# Tuning a minibinder against a DUF4031 domain-containing protein

The target is a DUF4031 domain-containing protein from Alphaproteobacteria.

Target sequence: MAVYVDQPLFPFGRMVMCHMWADSLDELHAMADRLGLKRAWFQCPPKASWEHYDVSKGVRAKALAFGAIETDRYGAVYFVAQREGRTEVVERIDRVRQQAAEDALAEQLSQVEASP

Starting binder: MTEEEEIEELERLIEMHEELMSEEDKKALAAFRKKNSKKGKLEALRVSFRFVQARFGPHASLFQ

Predicted starting complex, target first:
Amino acid sequence: MAVYVDQPLFPFGRMVMCHMWADSLDELHAMADRLGLKRAWFQCPPKASWEHYDVSKGVRAKALAFGAIETDRYGAVYFVAQREGRTEVVERIDRVRQQAAEDALAEQLSQVEASP
Amino acid sequence: MTEEEEIEELERLIEMHEELMSEEDKKALAAFRKKNSKKGKLEALRVSFRFVQARFGPHASLFQ
Repeated sequence: MAVYVDQPLFPFGRMVMCHMWADSLDELHAMADRLGLKRAWFQCPPKASWEHYDVSKGVRAKALAFGAIETDRYGAVYFVAQREGRTEVVERIDRVRQQAAEDALAEQLSQVEASP
Repeated sequence: MTEEEEIEELERLIEMHEELMSEEDKKALAAFRKKNSKKGKLEALRVSFRFVQARFGPHASLFQ
């Protein structure tokens, strides 16, 4: 079970923010409590598409120190697609990630063979 | 990553997020992209993805 953060890409005032979410609400709120976040900042349906907190770059760094896991830029949309049963979107992301993994492996093997 | 590879990645990301957005957010994205269409292609995609990130998962209560 894990807490996740994505990339700090969106501005909010003078800060740059990212999303923080988790496999379960208990895990999410426990991390939020450790970080000193207010429950009032929690975003969830129906107002939000999904359950998450928005966190600054500084809070994100603390979350990582507490064991949160970085995701790629597909992390948030993948989570939502799974929750909403959007199987085609999930499968498309799986293929993109699989292709990226295959490309990375091929590149690693090419570099090994090229290095004396 | 090359500029061409980043363009392709950003296009995929924006498309996938858009598919999960409300119709109102889709309209806002289209307007944002039109407003930024005079930028270079990569820069236009970068700012559009930041817009998508900000709108994906709502911040409406924070900006009201």

Nothing here is measured in the lab: structures and binding effects alike are computational predictions.

## Round 1: L13->M/E19->Q/F56->M

Suppose the binder gets L13->M/E19->Q/F56->M: what happens? Predicted binding decreases.

At the start, binder L13 rests against target R73 and Y74, binder E19 forms a salt bridge with target R92, and binder F56 covers target A76, V77 and V80. The variant cannot be placed reliably, so blaming the lost charge or ring is only a guess. The start remains the template, the best design so far, on which the next round builds.

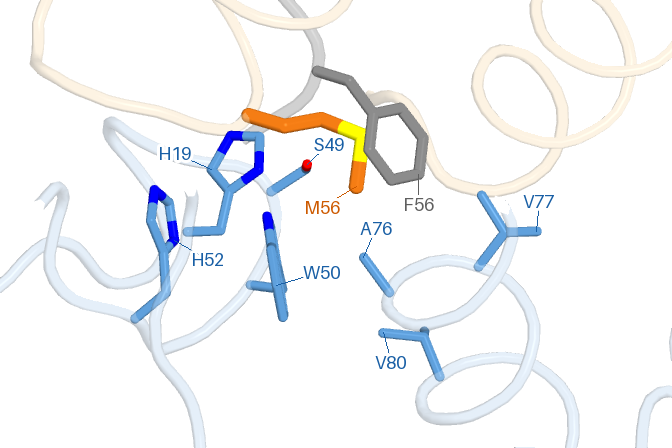
F56->M near target W50, A76, V77 and V80, with the old side chain gray, the new one orange and target residues blue. Dashes in these pictures mark polar contacts in a single prediction; some don't hold up in repeat predictions, and the text doesn't count them.

## Round 2: M16->I

What does M16->I do to binding? It greatly strengthens predicted binding.

On the binder's first helix, M16 touches target Y74, R92 and I93. Isoleucine keeps those partners and adds target V77, suggesting that its compact, branched shape suits this largely hydrophobic patch. Elsewhere, binder R12 reaches target V96 and the binder's G57 backbone hydrogen-bonds to target S49, while binder Q53 and L62 release target L9 and F12. This variant becomes the template.

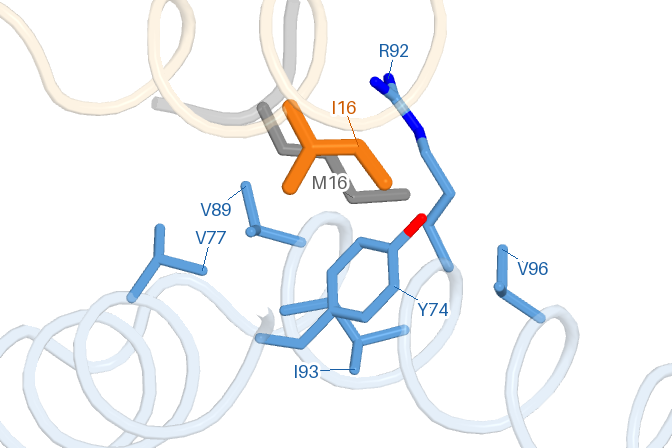
M16->I among target Y74, V77, R92 and I93.

## Round 3: I16->V/L20->E/F49->W

Does I16->V/L20->E/F49->W improve the fit? No, predicted binding is far worse.

Valine shortens binder I16, tryptophan enlarges binder F49 beside target R73, and glutamate puts a charge where binder L20 meets target V77, V80, A81 and R86. Burying that charge could be costly, but no dependable pose emerges to test the idea.

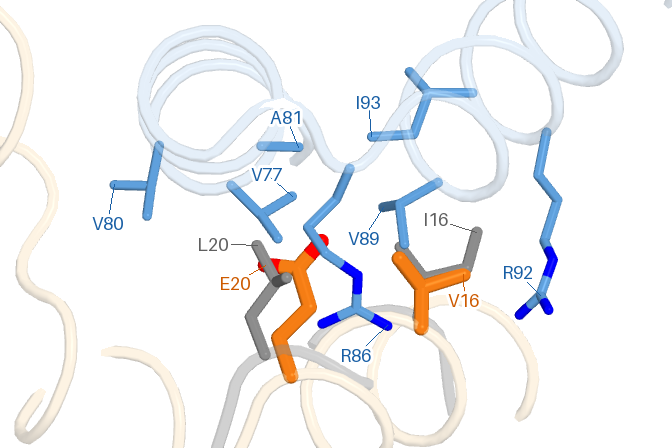
L20->E and I16->V, overlaid on the template's pose, near target V77, V80, A81 and I93.

## Round 4: F49->Q

Is F49->Q a gain, a loss or a wash? A predicted loss.

On the binder's third helix, F49 lies against target R73, whereas glutamine only grazes target L9 and R73. Binder Q53 picks up contacts with that arginine, but binder E9 loses target Y74. A flat ring probably supports the arginine better than a flexible amide.

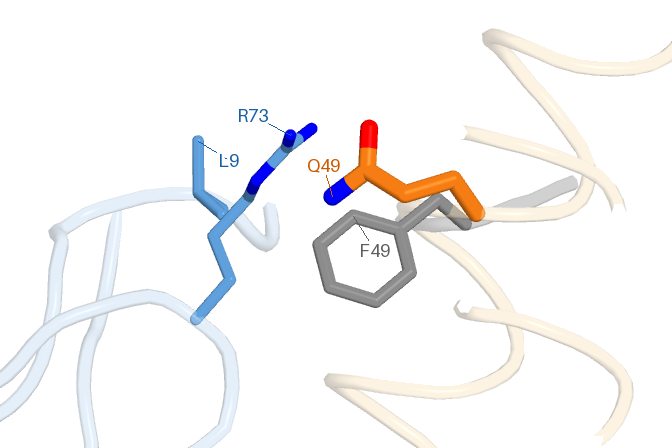
F49->Q beside target L9 and R73.

## Round 5: R50->A

How does R50->A alter the interaction? The modelled interaction is essentially unaltered.

Arginine and alanine at binder position 50 both merely brush target L9 and F10, so the long, charged side chain seems to contribute little. The template keeps R50.

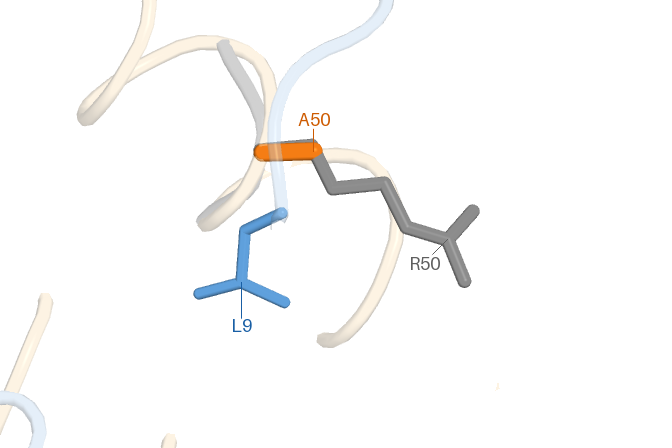
R50->A beside target L9.

## Round 6: E19->D

What happens if E19->D goes in? Computed binding decreases.

In the template, binder E19 forms salt bridges with target R86 and R92, makes a backbone hydrogen bond to R86 and touches target V89. Aspartate keeps only the R86 salt bridge, and binder L20 loses target V80. The charge is unchanged, so reach appears to matter.

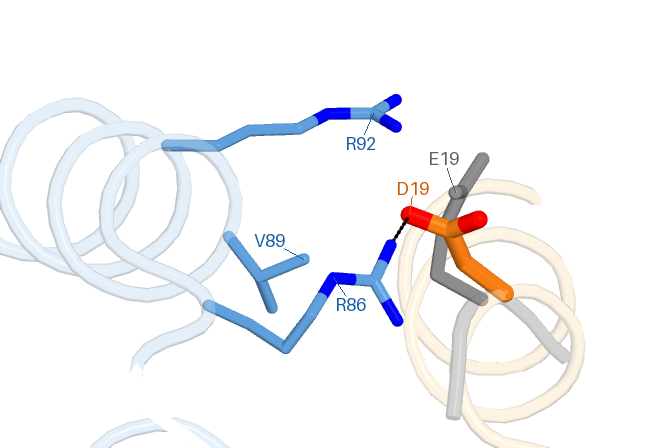
E19->D near target R86, V89 and R92.

## Round 7: E9->V/A54->I/L62->I

What does E9->V/A54->I/L62->I do to binding? It sharply weakens predicted binding.

Valine cannot reproduce binder E9's salt bridge to target R73 or its hydrogen bond to target Y74. Isoleucine adds bulk where binder A54 meets target F10, while binder L62 has no stable partner to lose. With no trustworthy pose, the cause stays open.

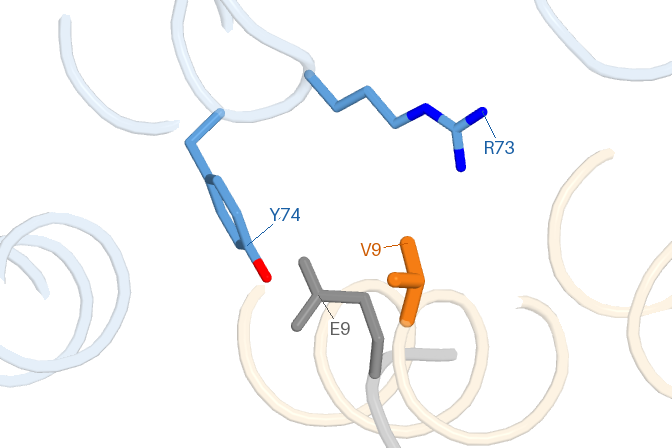
E9->V beside target R73 and Y74.

## Round 8: L20->F/P58->L

Does L20->F/P58->L improve complementarity? No, predicted binding is about the same.

Binder F20 keeps leucine's contacts with target V77, V80, A81 and R86 and adds V89, so the site seems to accept a larger hydrophobic group. In the binder's loop, L58 only skims the target, as proline does. Neither substitution is kept.

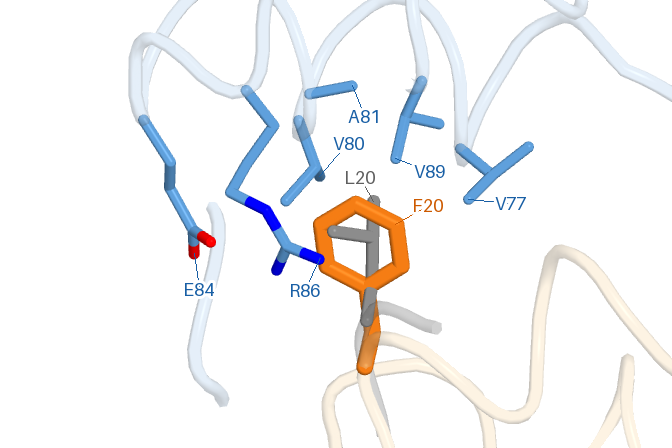
L20->F among target V77, V80, A81, R86 and V89.

## Round 9: L20->P/H59->S

L20->P/H59->S: gain, loss or wash? A large predicted loss.

Proline lacks the backbone hydrogen-bond donor that helices rely on, so it may distort the first helix at binder L20's hydrophobic contact. Serine shortens binder H59, which leans on target A48. The variant's placement is too uncertain to confirm either effect.

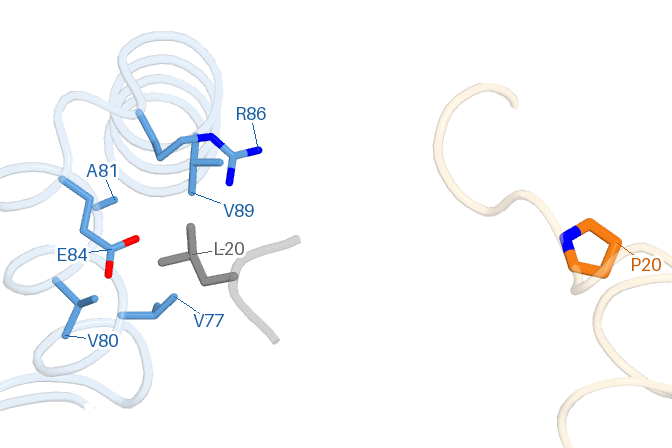
L20->P, overlaid on the template's pose, near target V77, V80, A81 and R86.

## Round 10: H17->R/R50->F/P58->D

How does H17->R/R50->F/P58->D change the interaction? The modelled interaction is greatly diminished.

Binder R17 retains histidine's contact with target V77, binder F50 gains target P11 and F12, and binder D58 stays peripheral near target K47, A48 and S49. These contacts do not explain the drop.

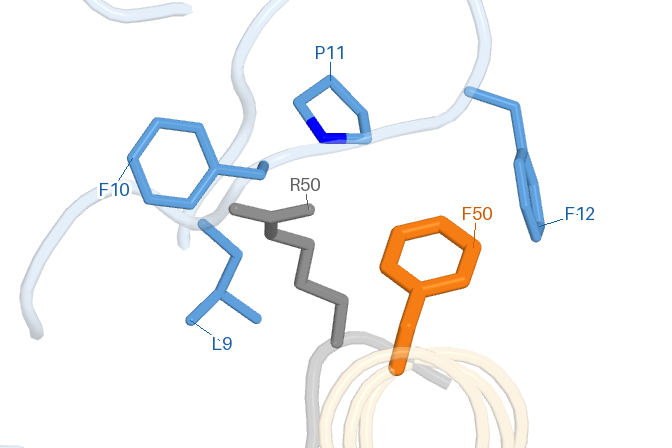
R50->F near target L9, F10, P11 and F12.

## Round 11: E15->D/R50->F/H59->Q

What happens with E15->D/R50->F/H59->Q? Predicted binding stays about level.

Binder D15 turns a glancing contact with target R92 into a salt bridge, while binder Q59 gives up target A48 and just grazes target D54. Binder F50 only brushes target L9 and F10 here. Small gains and losses may cancel, and the template stands.

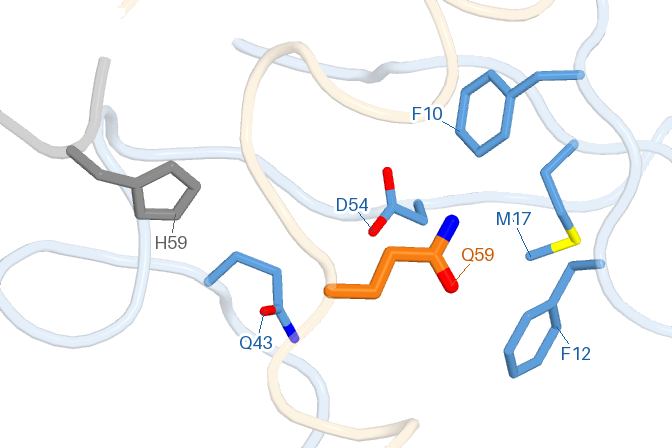
H59->Q near target F12, Q43 and D54, with the old binder overlaid on the new pose.

## Round 12: E9->D/L13->V/L20->G

What does E9->D/L13->V/L20->G do? It severely weakens computed binding.

All three binder side chains shrink. D9 holds target R73 but loses target Y74, while V13 still touches both. G20 abandons target V77, V80 and A81, and binder I16 also loses V77. Uncovering this hydrophobic surface is a plausible cause, though it is not tested alone.

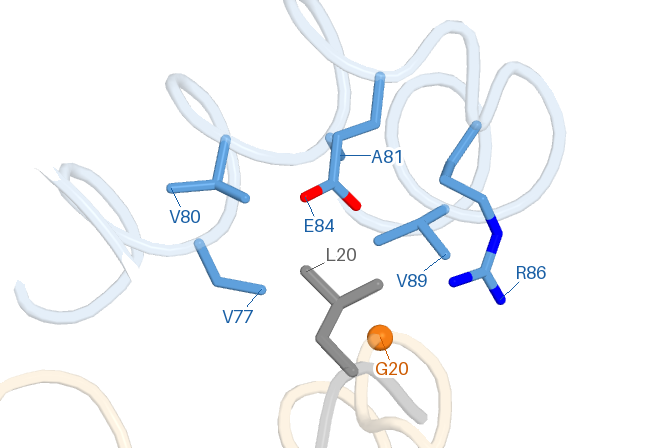
L20->G near target V77, V80, A81 and R86.

## Round 13: A54->F/G57->L

Does A54->F/G57->L make a better fit? No, predicted binding worsens.

Binder F54 loses alanine's contact with target F10. Binder L57 reaches target W50 but gives up glycine's backbone hydrogen bond to target S49. Small residues may suit these third-helix positions better.

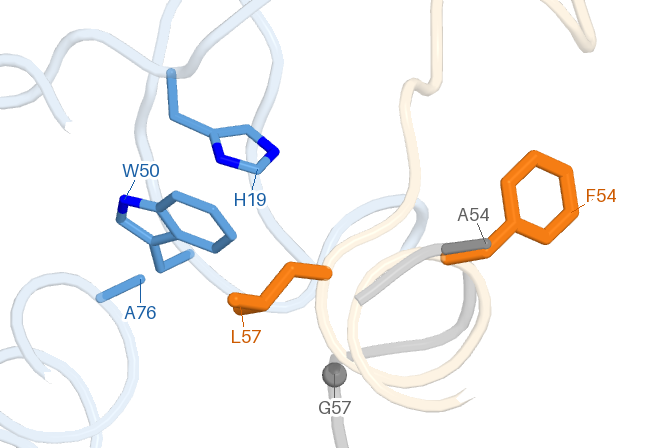
G57->L and A54->F near target H19, W50 and A76, with the old binder overlaid on the new pose.

## Round 14: R12->I

Is R12->I a gain, a loss or a wash? A computed loss.

Either side chain at binder position 12 touches target V96, so that contact offers no explanation. The cost may be indirect: binder E9 loses target Y74, and binder G57 loses its hydrogen bond to target S49.

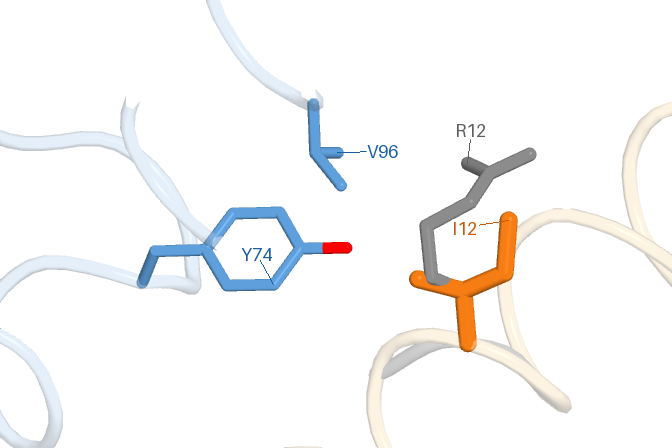
R12->I beside target Y74 and V96.

## Round 15: E15->S/R50->M/P58->G

How does E15->S/R50->M/P58->G alter the interaction? The predicted interaction is enhanced.

Binder M50 settles against target P11, where arginine only skirts the neighbouring L9 and F10, and binder L62 regains target F12. Binder positions 15 and 58 make only faint contact before and after. Better hydrophobic coverage of this target strand may help, although no single substitution can take the credit. All three enter the template.

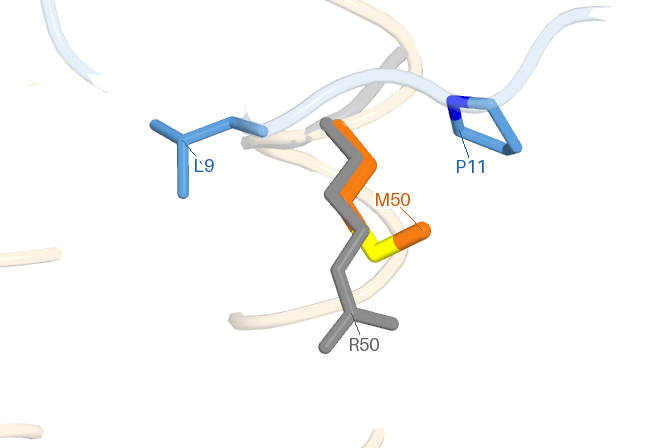
R50->M beside target L9 and P11.

## Round 16: H17->E/F49->Q/L62->Y

Suppose H17->E/F49->Q/L62->Y comes next: what happens? Predicted binding falls steeply.

Binder E17 still touches target V77, but the pose shifts. Binder Q49 loses target L9 and R73, and binder Y62 loses target F12. F49->Q is unfavorable alone in round 4, so it probably contributes here.

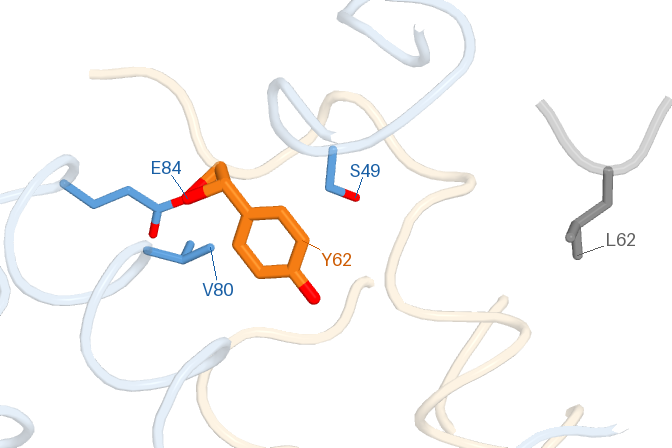
L62->Y near target S49, V80 and E84, with the old binder overlaid on the new pose.

## Round 17: E9->I/A54->S/S61->H

What does E9->I/A54->S/S61->H do to binding? It greatly weakens modelled binding.

Binder I9 loses glutamate's hydrogen bond and packing with target Y74. Binder S54 lets go of target F10, and binder H61 loses serine's contacts with target W41 and Q43. Each site gives something up, so the damage may be shared.

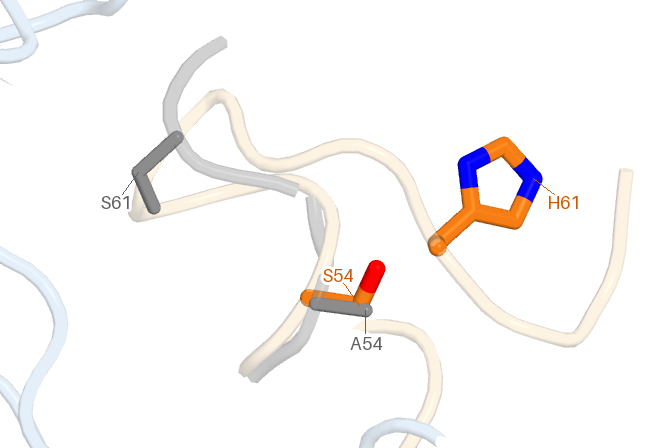
S61->H and A54->S, with the old binder overlaid on the new pose and no target residue close enough to draw.

## Round 18: S15->E/R55->I

Does S15->E/R55->I improve complementarity? Yes, predicted binding improves.

Restored binder E15 forms a salt bridge with target R92, which serine hardly reaches. Binder I55 lightly touches target K47 and S49, where arginine has no steady contact. The pose shifts, and binder F56 meets target S49 through packing and a hydrogen bond between backbones, while binder E19 and Q53 shed some contacts. Removing a positive charge near target K47 may help, but the two effects cannot be separated. Both substitutions join the template.

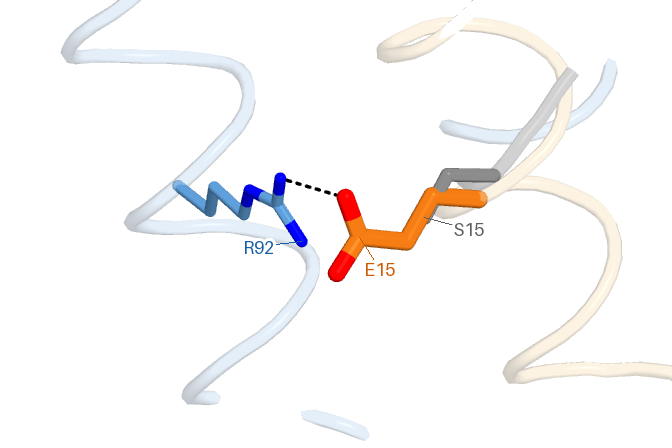
S15->E beside target R92.

## Round 19: I16->Q/E19->Y

How does I16->Q/E19->Y affect the interaction? The computed interaction is much diminished.

Polar binder Q16 loses target V77. Binder Y19 lies against target V89 and R92 but forfeits the salt bridge to target R86. Binder E9 also loses target Y74, and binder E15 its salt bridge to target R92. The new packing apparently cannot replace the lost hydrophobic fit and charge pairing.

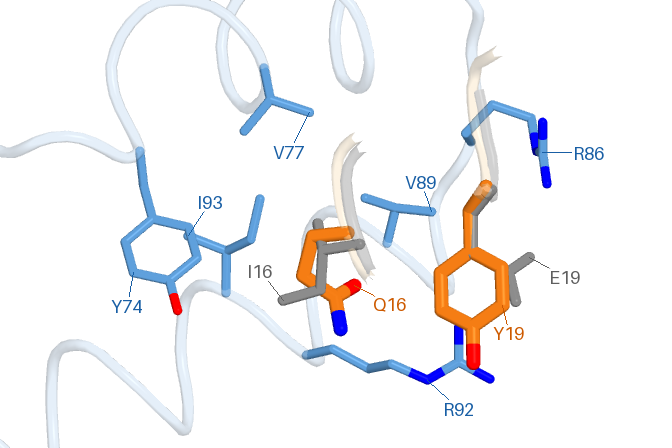
I16->Q and E19->Y among target Y74, V77, R86, V89, R92 and I93.

## The resulting design

The best design is the round 18 template, predicted to bind far better than the start. It carries M16->I/R50->M/R55->I/P58->G.

Final binder: MTEEEEIEELERLIEIHEELMSEEDKKALAAFRKKNSKKGKLEALRVSFMFVQAIFGGHASLFQ

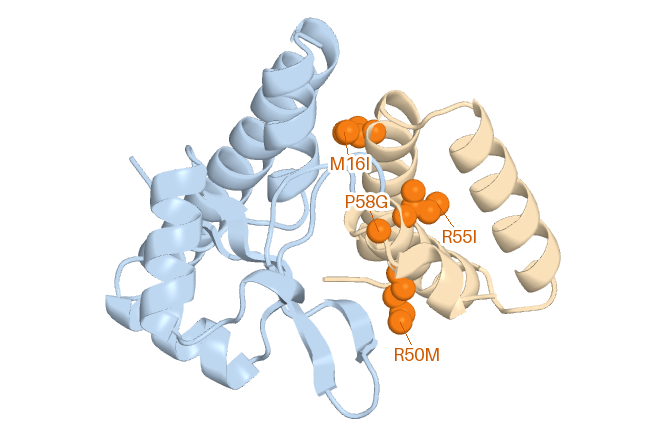
The final complex, with the target pale blue, the binder pale orange and side chains that differ from the start as orange spheres.

## What this target wants from a binder

The predictions favor a hydrophobic face on the binder's first helix, laid across target Y74, V77, V80, A81 and I93. Isoleucine at binder position 16 has the clearest support, flanked by L13 and a sizeable hydrophobic residue at 20, either leucine or apparently phenylalanine.

Around that core they favor glutamates: binder E9 for target Y74, binder E19 for target R86 and, less certainly, binder E15 for target R92. Binder R12 is also preferred over isoleucine.

Further along, the favored designs keep aromatic binder F49 against target R73 and binder F56 against target S49, W50 and V77. Hydrophobic binder M50 and L62 cover target P11 and F12. Binder M50, I55 and G58 are supported only in combination with other substitutions.

On the binder, the predictions argue against shortening E19 or putting glutamine at 49. Combined substitutions also warn against glutamine at 16, glutamate, proline or glycine at 20, hydrophobic replacements for E9, and added bulk at 54 and 57.